User: What surface does this 68-residue minibinder cover on its target, a bacterial TNase-like domain-containing protein?

Target: MARKEKVTKVIDGDSFMTNRRKHPVRIANVDTPEKGQDGYGDAKKALQDLIGGQEVTIDTKARDRYNRSVANVKIGNKSVSKIMKKFEK

Starting binder: QDLNLSPAVLARAARRQGEEAPRPYRNIAEDAAENGMGFSEQEISMFRDMLAEDPELRAEFLRVRAAQ

Folding the sequences together gives this model.
Amino acid sequence: MARKEKVTKVIDGDSFMTNRRKHPVRIANVDTPEKGQDGYGDAKKALQDLIGGQEVTIDTKARDRYNRSVANVKIGNKSVSKIMKKFEK
Amino acid sequence: QDLNLSPAVLARAARRQGEEAPRPYRNIAEDAAENGMGFSEQEISMFRDMLAEDPELRAEFLRVRAAQ
Repeated sequence: MARKEKVTKVIDGDSFMTNRRKHPVRIANVDTPEKGQDGYGDAKKALQDLIGGQEVTIDTKARDRYNRSVANVKIGNKSVSKIMKKFEK
Repeated sequence: QDLNLSPAVLARAARRQGEEAPRPYRNIAEDAAENGMGFSEQEISMFRDMLAEDPELRAEFLRVRAAQ
């Protein structure tokens, strides 16, 4: 079941922290530039502007070794990954 | 146990092991080190869990700290 959580920190263009879990959420189906690559700052700012401080719906599809969620993320009815596609590598 | 989680030490440890820590964890540590800021309570709790679950990263963290 998808969970509603408030974004507390945007880490980069495809990862963020919330108030309801310790570990970052990774946004599924989008791969934005890494720190040091062209476009990193733009992608991070875009995600910050879109979801920073906002409530999002998180539907976890997988977890990694450190229990980080890889998830479909929505703000309102809008898919965050679809919006972030234009900032992909 | 209080590991005294220096951002600079953790950033170096996360980059030096052969299997790098996942990108968001490295980015959090590197950003804190670059900005001269400590970790939030949530970030401290996260990194403690990470070090508890990853003995190789914990060993590297301690080695880097001792070299400071």

Model: It covers several strands and their neighboring loops. The target's I11, M17, P24 and Y66 offer nonpolar surface amid many charges, including basic K9, K22, K35, K44 and R65 and acidic D12, D31 and E34. The binder meets them mainly with helices 2 and 3. All structures and outcomes here are computed, with effects on binding inferred from scoring modelled complexes rather than measured. Each variant is compared with the baseline, the best design so far.

User: What does Y25Q do in helix 2?

Model: It is predicted to be strongly deleterious. The binder's Y25 lies against target P24 and Y66 and hydrogen bonds to target H23. With glutamine, the binder cannot be placed reliably. Glutamine can still hydrogen bond, so the missing aromatic ring is the likely problem.

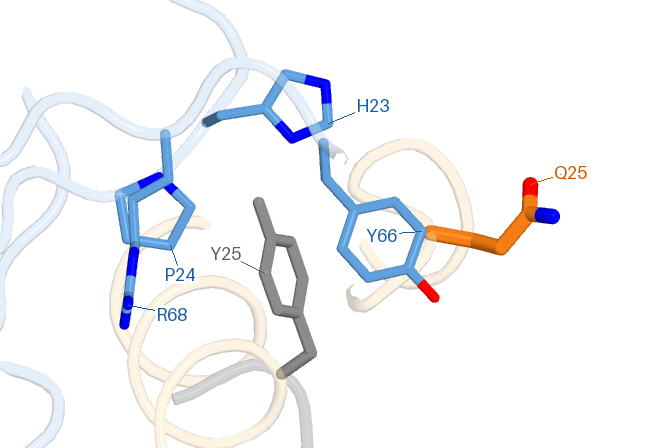
Y25Q is overlaid on the baseline pose, with the old side chain gray, the new one orange, and target H23, P24, Y66 and R68 blue. The close-ups each come from a single predicted structure, whose polar contacts are dashed; the text follows the consensus of the predictions, so the two can differ.

User: And D31Q, further along that helix?

Model: This variant scores far below the baseline. The binder's D31 forms salt bridges with target K35 and K44, and the variant has no dependable pose. A neutral amide probably cannot replace a negative charge between two lysines.

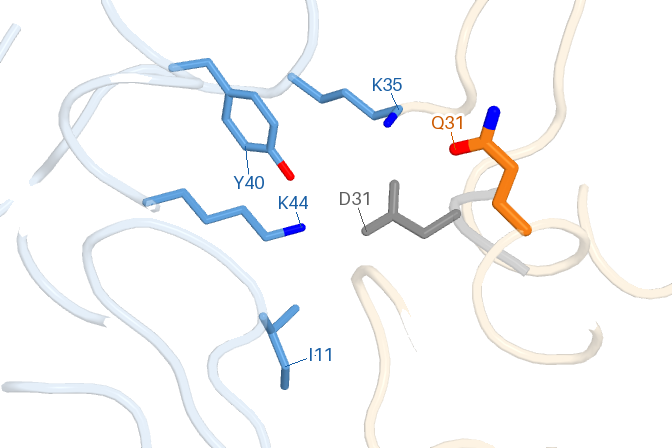
D31Q is laid onto the baseline pose beside target I11, K35, Y40 and K44.

User: How about M46S in helix 3?

Model: It is expected to hurt badly. The binder's M46 rests on target K22, H23 and P24, whereas serine leaves the docking uncertain. Such a short, polar side chain presumably cannot cover that patch.

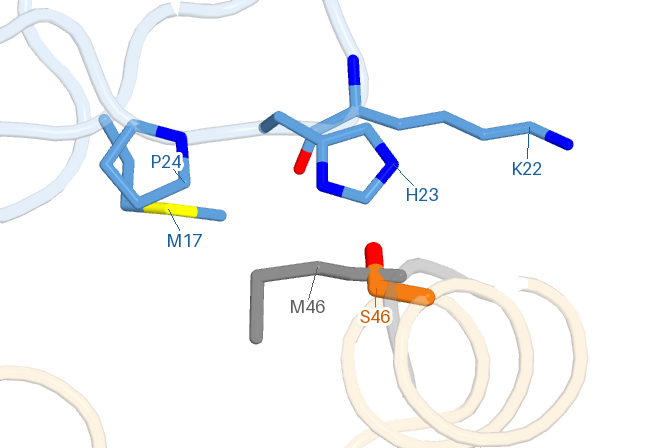
M46S is superimposed on the baseline pose near target M17, K22, H23 and P24.

User: What happens with P22L in helix 2?

Model: P22L scores above the starting design and becomes the baseline. Both proline and leucine touch target Y66, but now binder A21 also meets that ring, and binder E19 gains a salt bridge to target R65. Leucine may let this stretch settle more closely against the target loop.

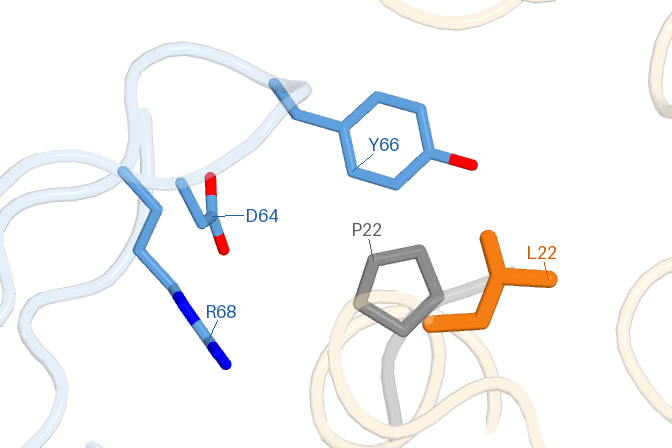
P22L is shown with target D64, Y66 and R68.

User: What about E53Q+D54G, where helix 3 runs into a loop?

Model: The pair is predicted to be neutral and is not kept. Binder position 53 only grazes target R65 with either side chain. Glycine gives up D54's salt bridge to target R65 and its hydrogen bond and packing with target Y66. The contacts do not explain why that costs so little.

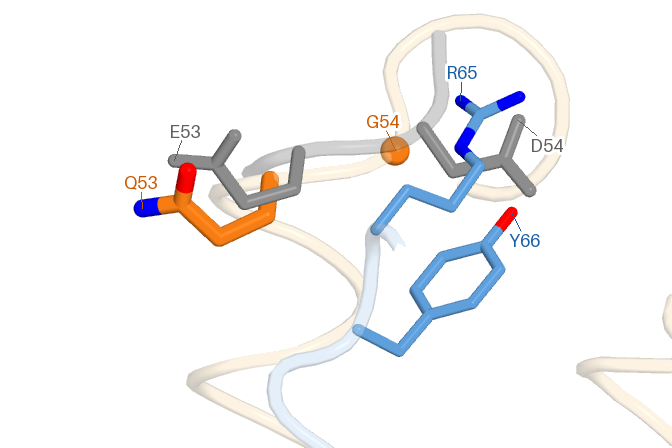
E53Q+D54G appears beside target R65 and Y66.

User: And S45D+E53R, both in helix 3?

Model: This variant is superior by the score, so both changes join P22L in the baseline. Where binder E53 hardly reaches target R65, R53 lies against target Y66 and N67. Binder D45 still touches target K22, without serine's hydrogen bond. Meanwhile, binder D49 trades its salt bridge with target K22 for contact with target H23. Arginine's longer reach may contribute, but neither change is tested alone.

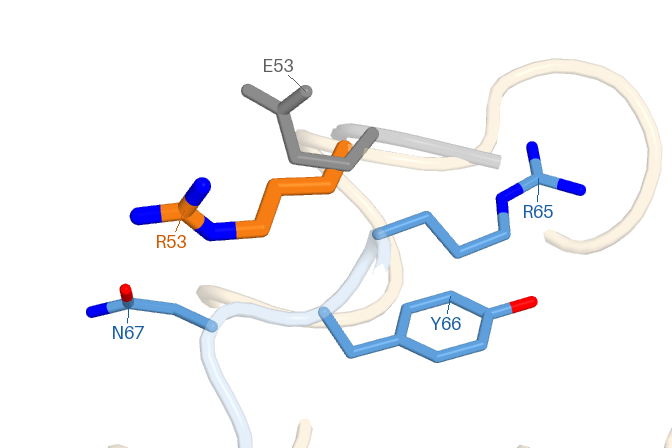
The E53R change is shown with target R65, Y66 and N67.

User: How does D49G fare in the same helix?

Model: It scores far below the baseline. The binder's D49 touches and hydrogen bonds to target H23, while glycine makes no lasting contact. The losses spread to helix 2, where binder Y25 stops packing against target H23 and binder P24 parts from target P24. Binder E19 also loses a hydrogen bond to target Y66. Glycine may both remove an anchor and loosen the helix.

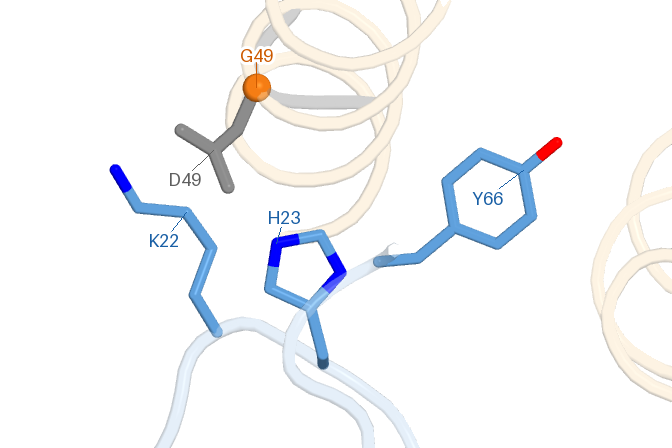
D49G is drawn with target K22, H23 and Y66.

User: What does M46E do?

Model: The change is predicted to be highly deleterious. In this baseline, binder M46 nestles among target M17, K22, H23 and P24, and with glutamate no reliable complex emerges. Together with the serine result, this suggests that the site needs nonpolar character and that length alone is insufficient.

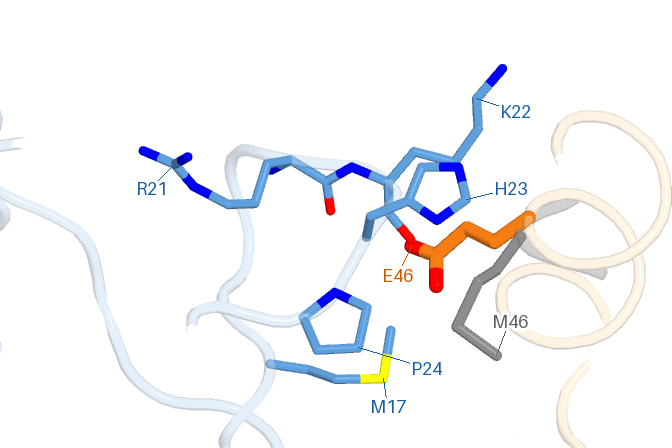
M46E is overlaid on the baseline pose among target M17, R21, K22, H23 and P24.

User: How about M50W+D54T, in helix 3 and the following loop?

Model: That pair is far inferior by the score. Both positions still touch target Y66, but threonine lacks D54's hydrogen bond to it and the salt bridge to target R65. Binder Y25 loses its packing against target H23 and Y66, and binder R23 its salt bridge to target E34. Since losing D54 is tolerated in E53Q+D54G, crowding by tryptophan is a plausible but unproven cause.

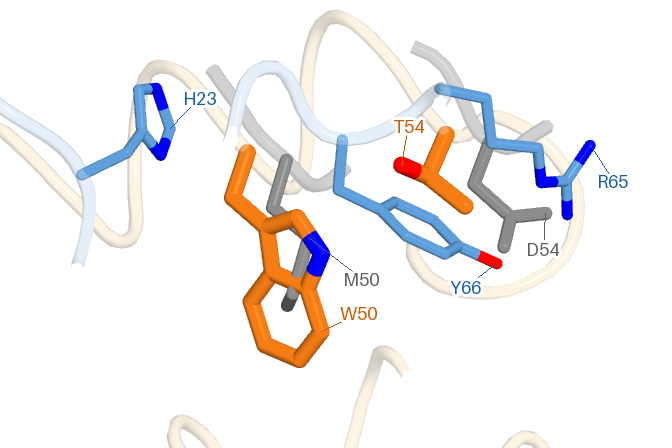
M50W+D54T is shown near target H23, R65 and Y66.

User: Back in helix 2, what about N27W?

Model: N27W is expected to hurt severely. The binder's N27 hydrogen bonds to target D12, and the tryptophan variant has no trustworthy placement. Its large ring may simply not fit there.

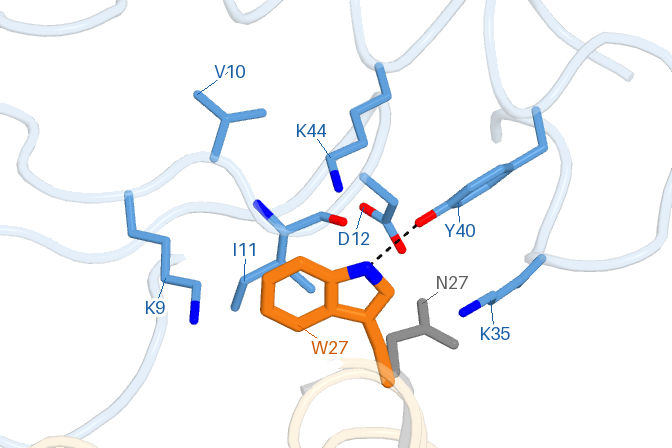
N27W appears with target K9, V10, I11, D12, K35, Y40 and K44.

User: And A21P, near the start of that helix?

Model: It scores about level with the baseline, which stays as it is. Proline touches target Y66 just as alanine does. Binder E20 gains a salt bridge to target R26 and binder R23 a hydrogen bond to the backbone of target T32, while binder E19 loses its bond to target Y66. Proline is often tolerated in a helix's first turn, which may apply here.

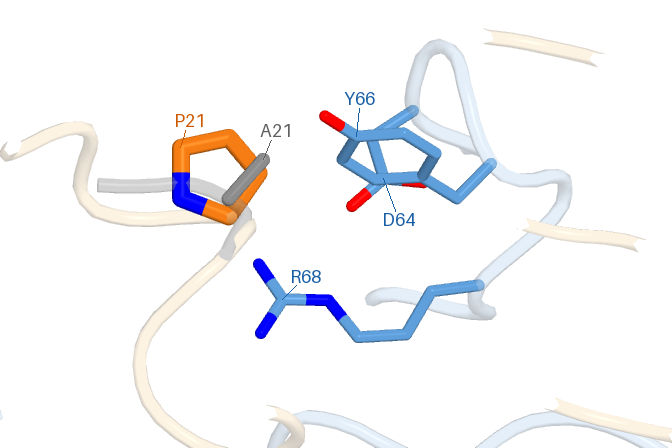
A21P is drawn beside target D64, Y66 and R68.

User: What does N27K do?

Model: It scores below the baseline. Lysine replaces the hydrogen bond to target D12 with a salt bridge and touches target I11, while binder E19 loses its hydrogen bond to target Y66. The new local contacts look favorable and do not explain the result. As tryptophan also fares poorly, the position may prefer a compact side chain.

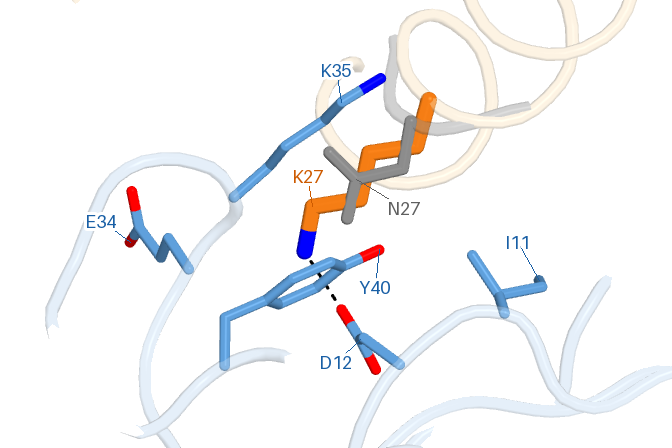
N27K is shown with target I11, D12, E34, K35 and Y40.

User: How does D31E+M46R compare?

Model: By the score, it is greatly inferior. The binder has no convincing pose, so neither D31's salt bridges to target K35 and K44 nor M46's packing has a clear replacement. Arginine fits the pattern of polar residues faring badly at binder position 46, although the longer acid at 31 could also contribute.

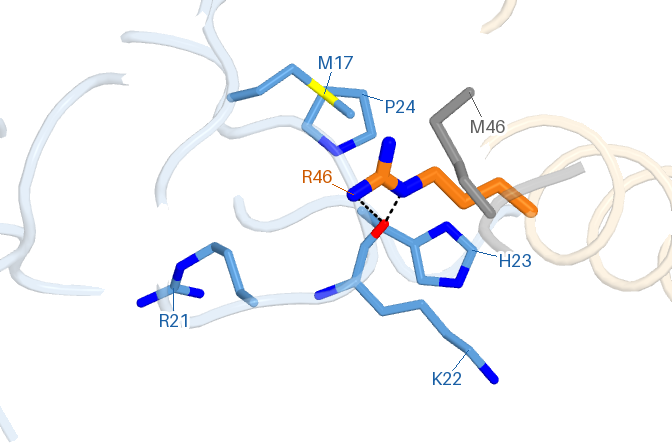
The M46R change is drawn among target M17, R21, K22, H23 and P24.

User: What about L22Y+R23Y in helix 2?

Model: Together they are expected to hurt. Binder position 22 keeps its contact with target Y66. At 23, arginine's salt bridges to target D31 and E34 disappear, and tyrosine lies against target E34 and K35, hydrogen bonding to the latter's backbone. Binder P24 also leaves target P24, and binder N27 shifts from target D12 to I11 and Y40. Lost charge pairing is a reasonable explanation, though the two changes cannot be separated.

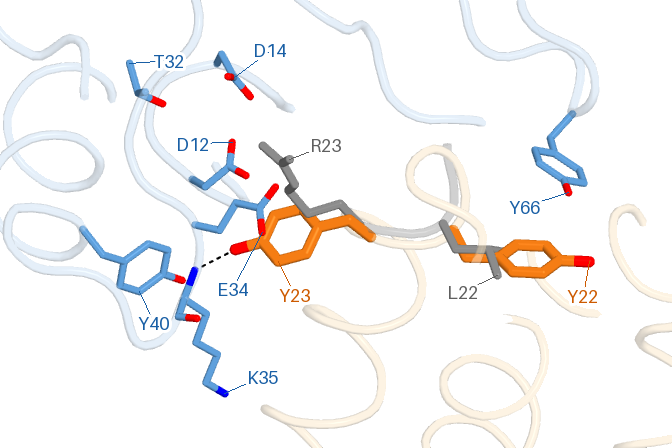
L22Y+R23Y appears with target D12, D14, T32, E34, K35, Y40 and Y66.

User: And A21P+P24D, in the same helix?

Model: This combination is predicted to be neutral and is not carried forward. Binder D24 keeps proline's contacts with target I11 and P24, forms a salt bridge to target R68 and hydrogen bonds to target S15. It also sits near the like charge of target D12, which may offset those gains. Binder P21 touches target D64 as well as Y66, binder N27 again moves from target D12 to I11 and Y40, and binder E19 loses its bond to target Y66.

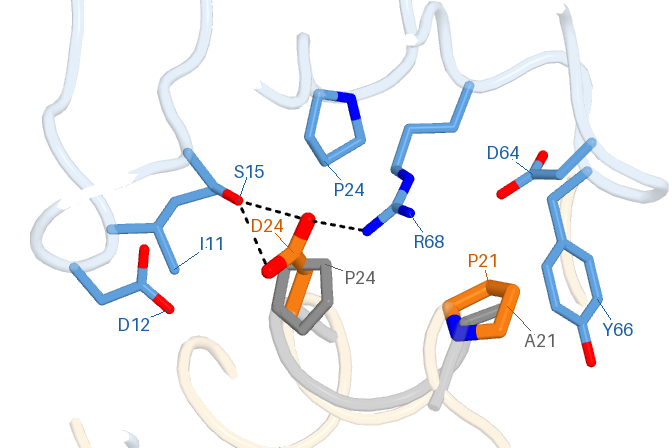
A21P+P24D is shown beside target I11, D12, S15, P24, D64, Y66 and R68.

User: What happens with Q17R, in the loop before helix 2?

Model: Q17R is predicted to be beneficial and enters the baseline. Glutamine has no consistent target contact, and arginine lies near target R65, a like charge, so the benefit is probably indirect. Binder E20 gains a salt bridge to target R26, binder R26 gains one to target E34, and binder R23 hydrogen bonds to the backbone of target T32. These may outweigh the bonds lost from binder E19 to target R65 and Y66, and from binder N27 to target D12.

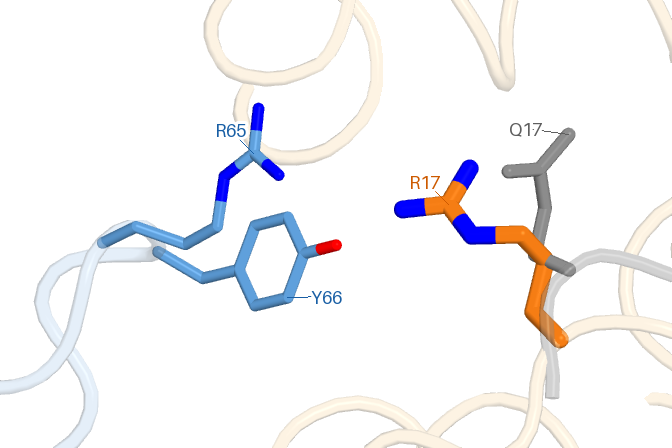
Q17R is drawn with target R65 and Y66.

User: How about E19D in that loop?

Model: It is inferior by the score and is not kept. Aspartate forms a salt bridge with target R65, which binder E19 now only brushes, and hydrogen bonds appear from binder N27 and Q42 to target D12 and T8, respectively. However, binder E20 loses its salt bridges to target R26 and R68 and approaches the acidic target E34, while binder R23 loses its bond to target T32. The local gain seems to cost a more useful network.

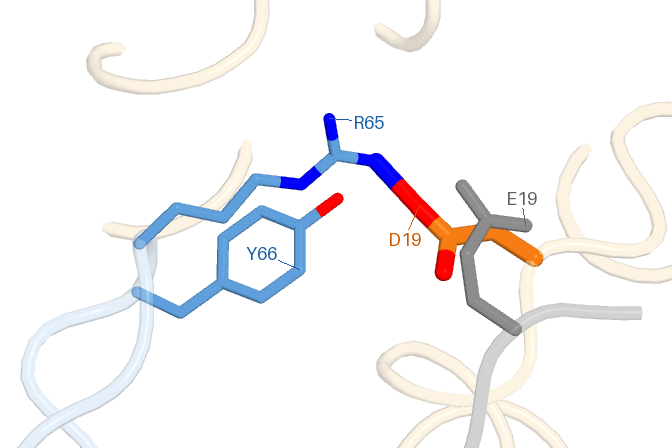
E19D appears beside target R65 and Y66.

User: Which design is best overall, and what does this target want from a binder?

Model: The best carries Q17R+P22L+S45D+E53R. It scores far above the start, and its interface is predicted with confidence.

Final binder: QDLNLSPAVLARAARRRGEEALRPYRNIAEDAAENGMGFSEQEIDMFRDMLARDPELRAEFLRVRAAQ

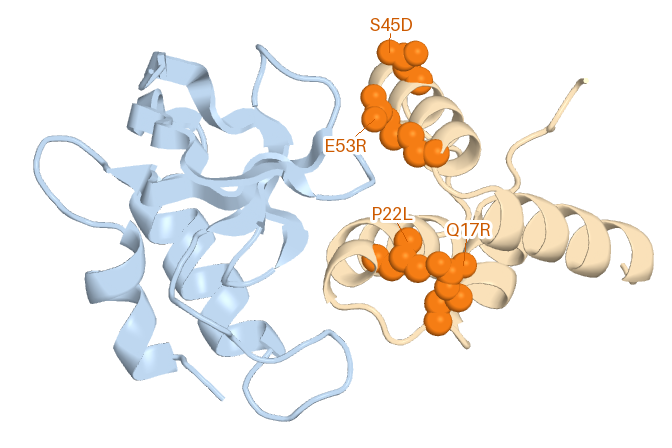
The whole final complex shows the target in pale blue and the binder in pale orange, with side chains that differ from the start as orange spheres.

The predictions favor a binder with an aromatic Y25 and a long, nonpolar M46 around target H23 and P24, supported by D49 hydrogen bonding to target H23. Around target Y66, they favor leucine at binder position 22, retaining M50, and R53 when introduced together with D45.

They also favor matched charges, with binder D31 between target K35 and K44, binder R23 facing target D31 and E34, and binder E20 reaching target R26 and R68. Arginine at binder position 17 appears to support that network indirectly, and position 27 does best as a compact, polar asparagine.

For predicted binding, avoid removing the binder's ring at 25, neutralizing 31, or placing polar residues at 46, larger ones at 27 or glycine at 49. M50W+D54T and L22Y+R23Y are disfavored as pairs. Judge any new salt bridge by what happens to the contacts around it.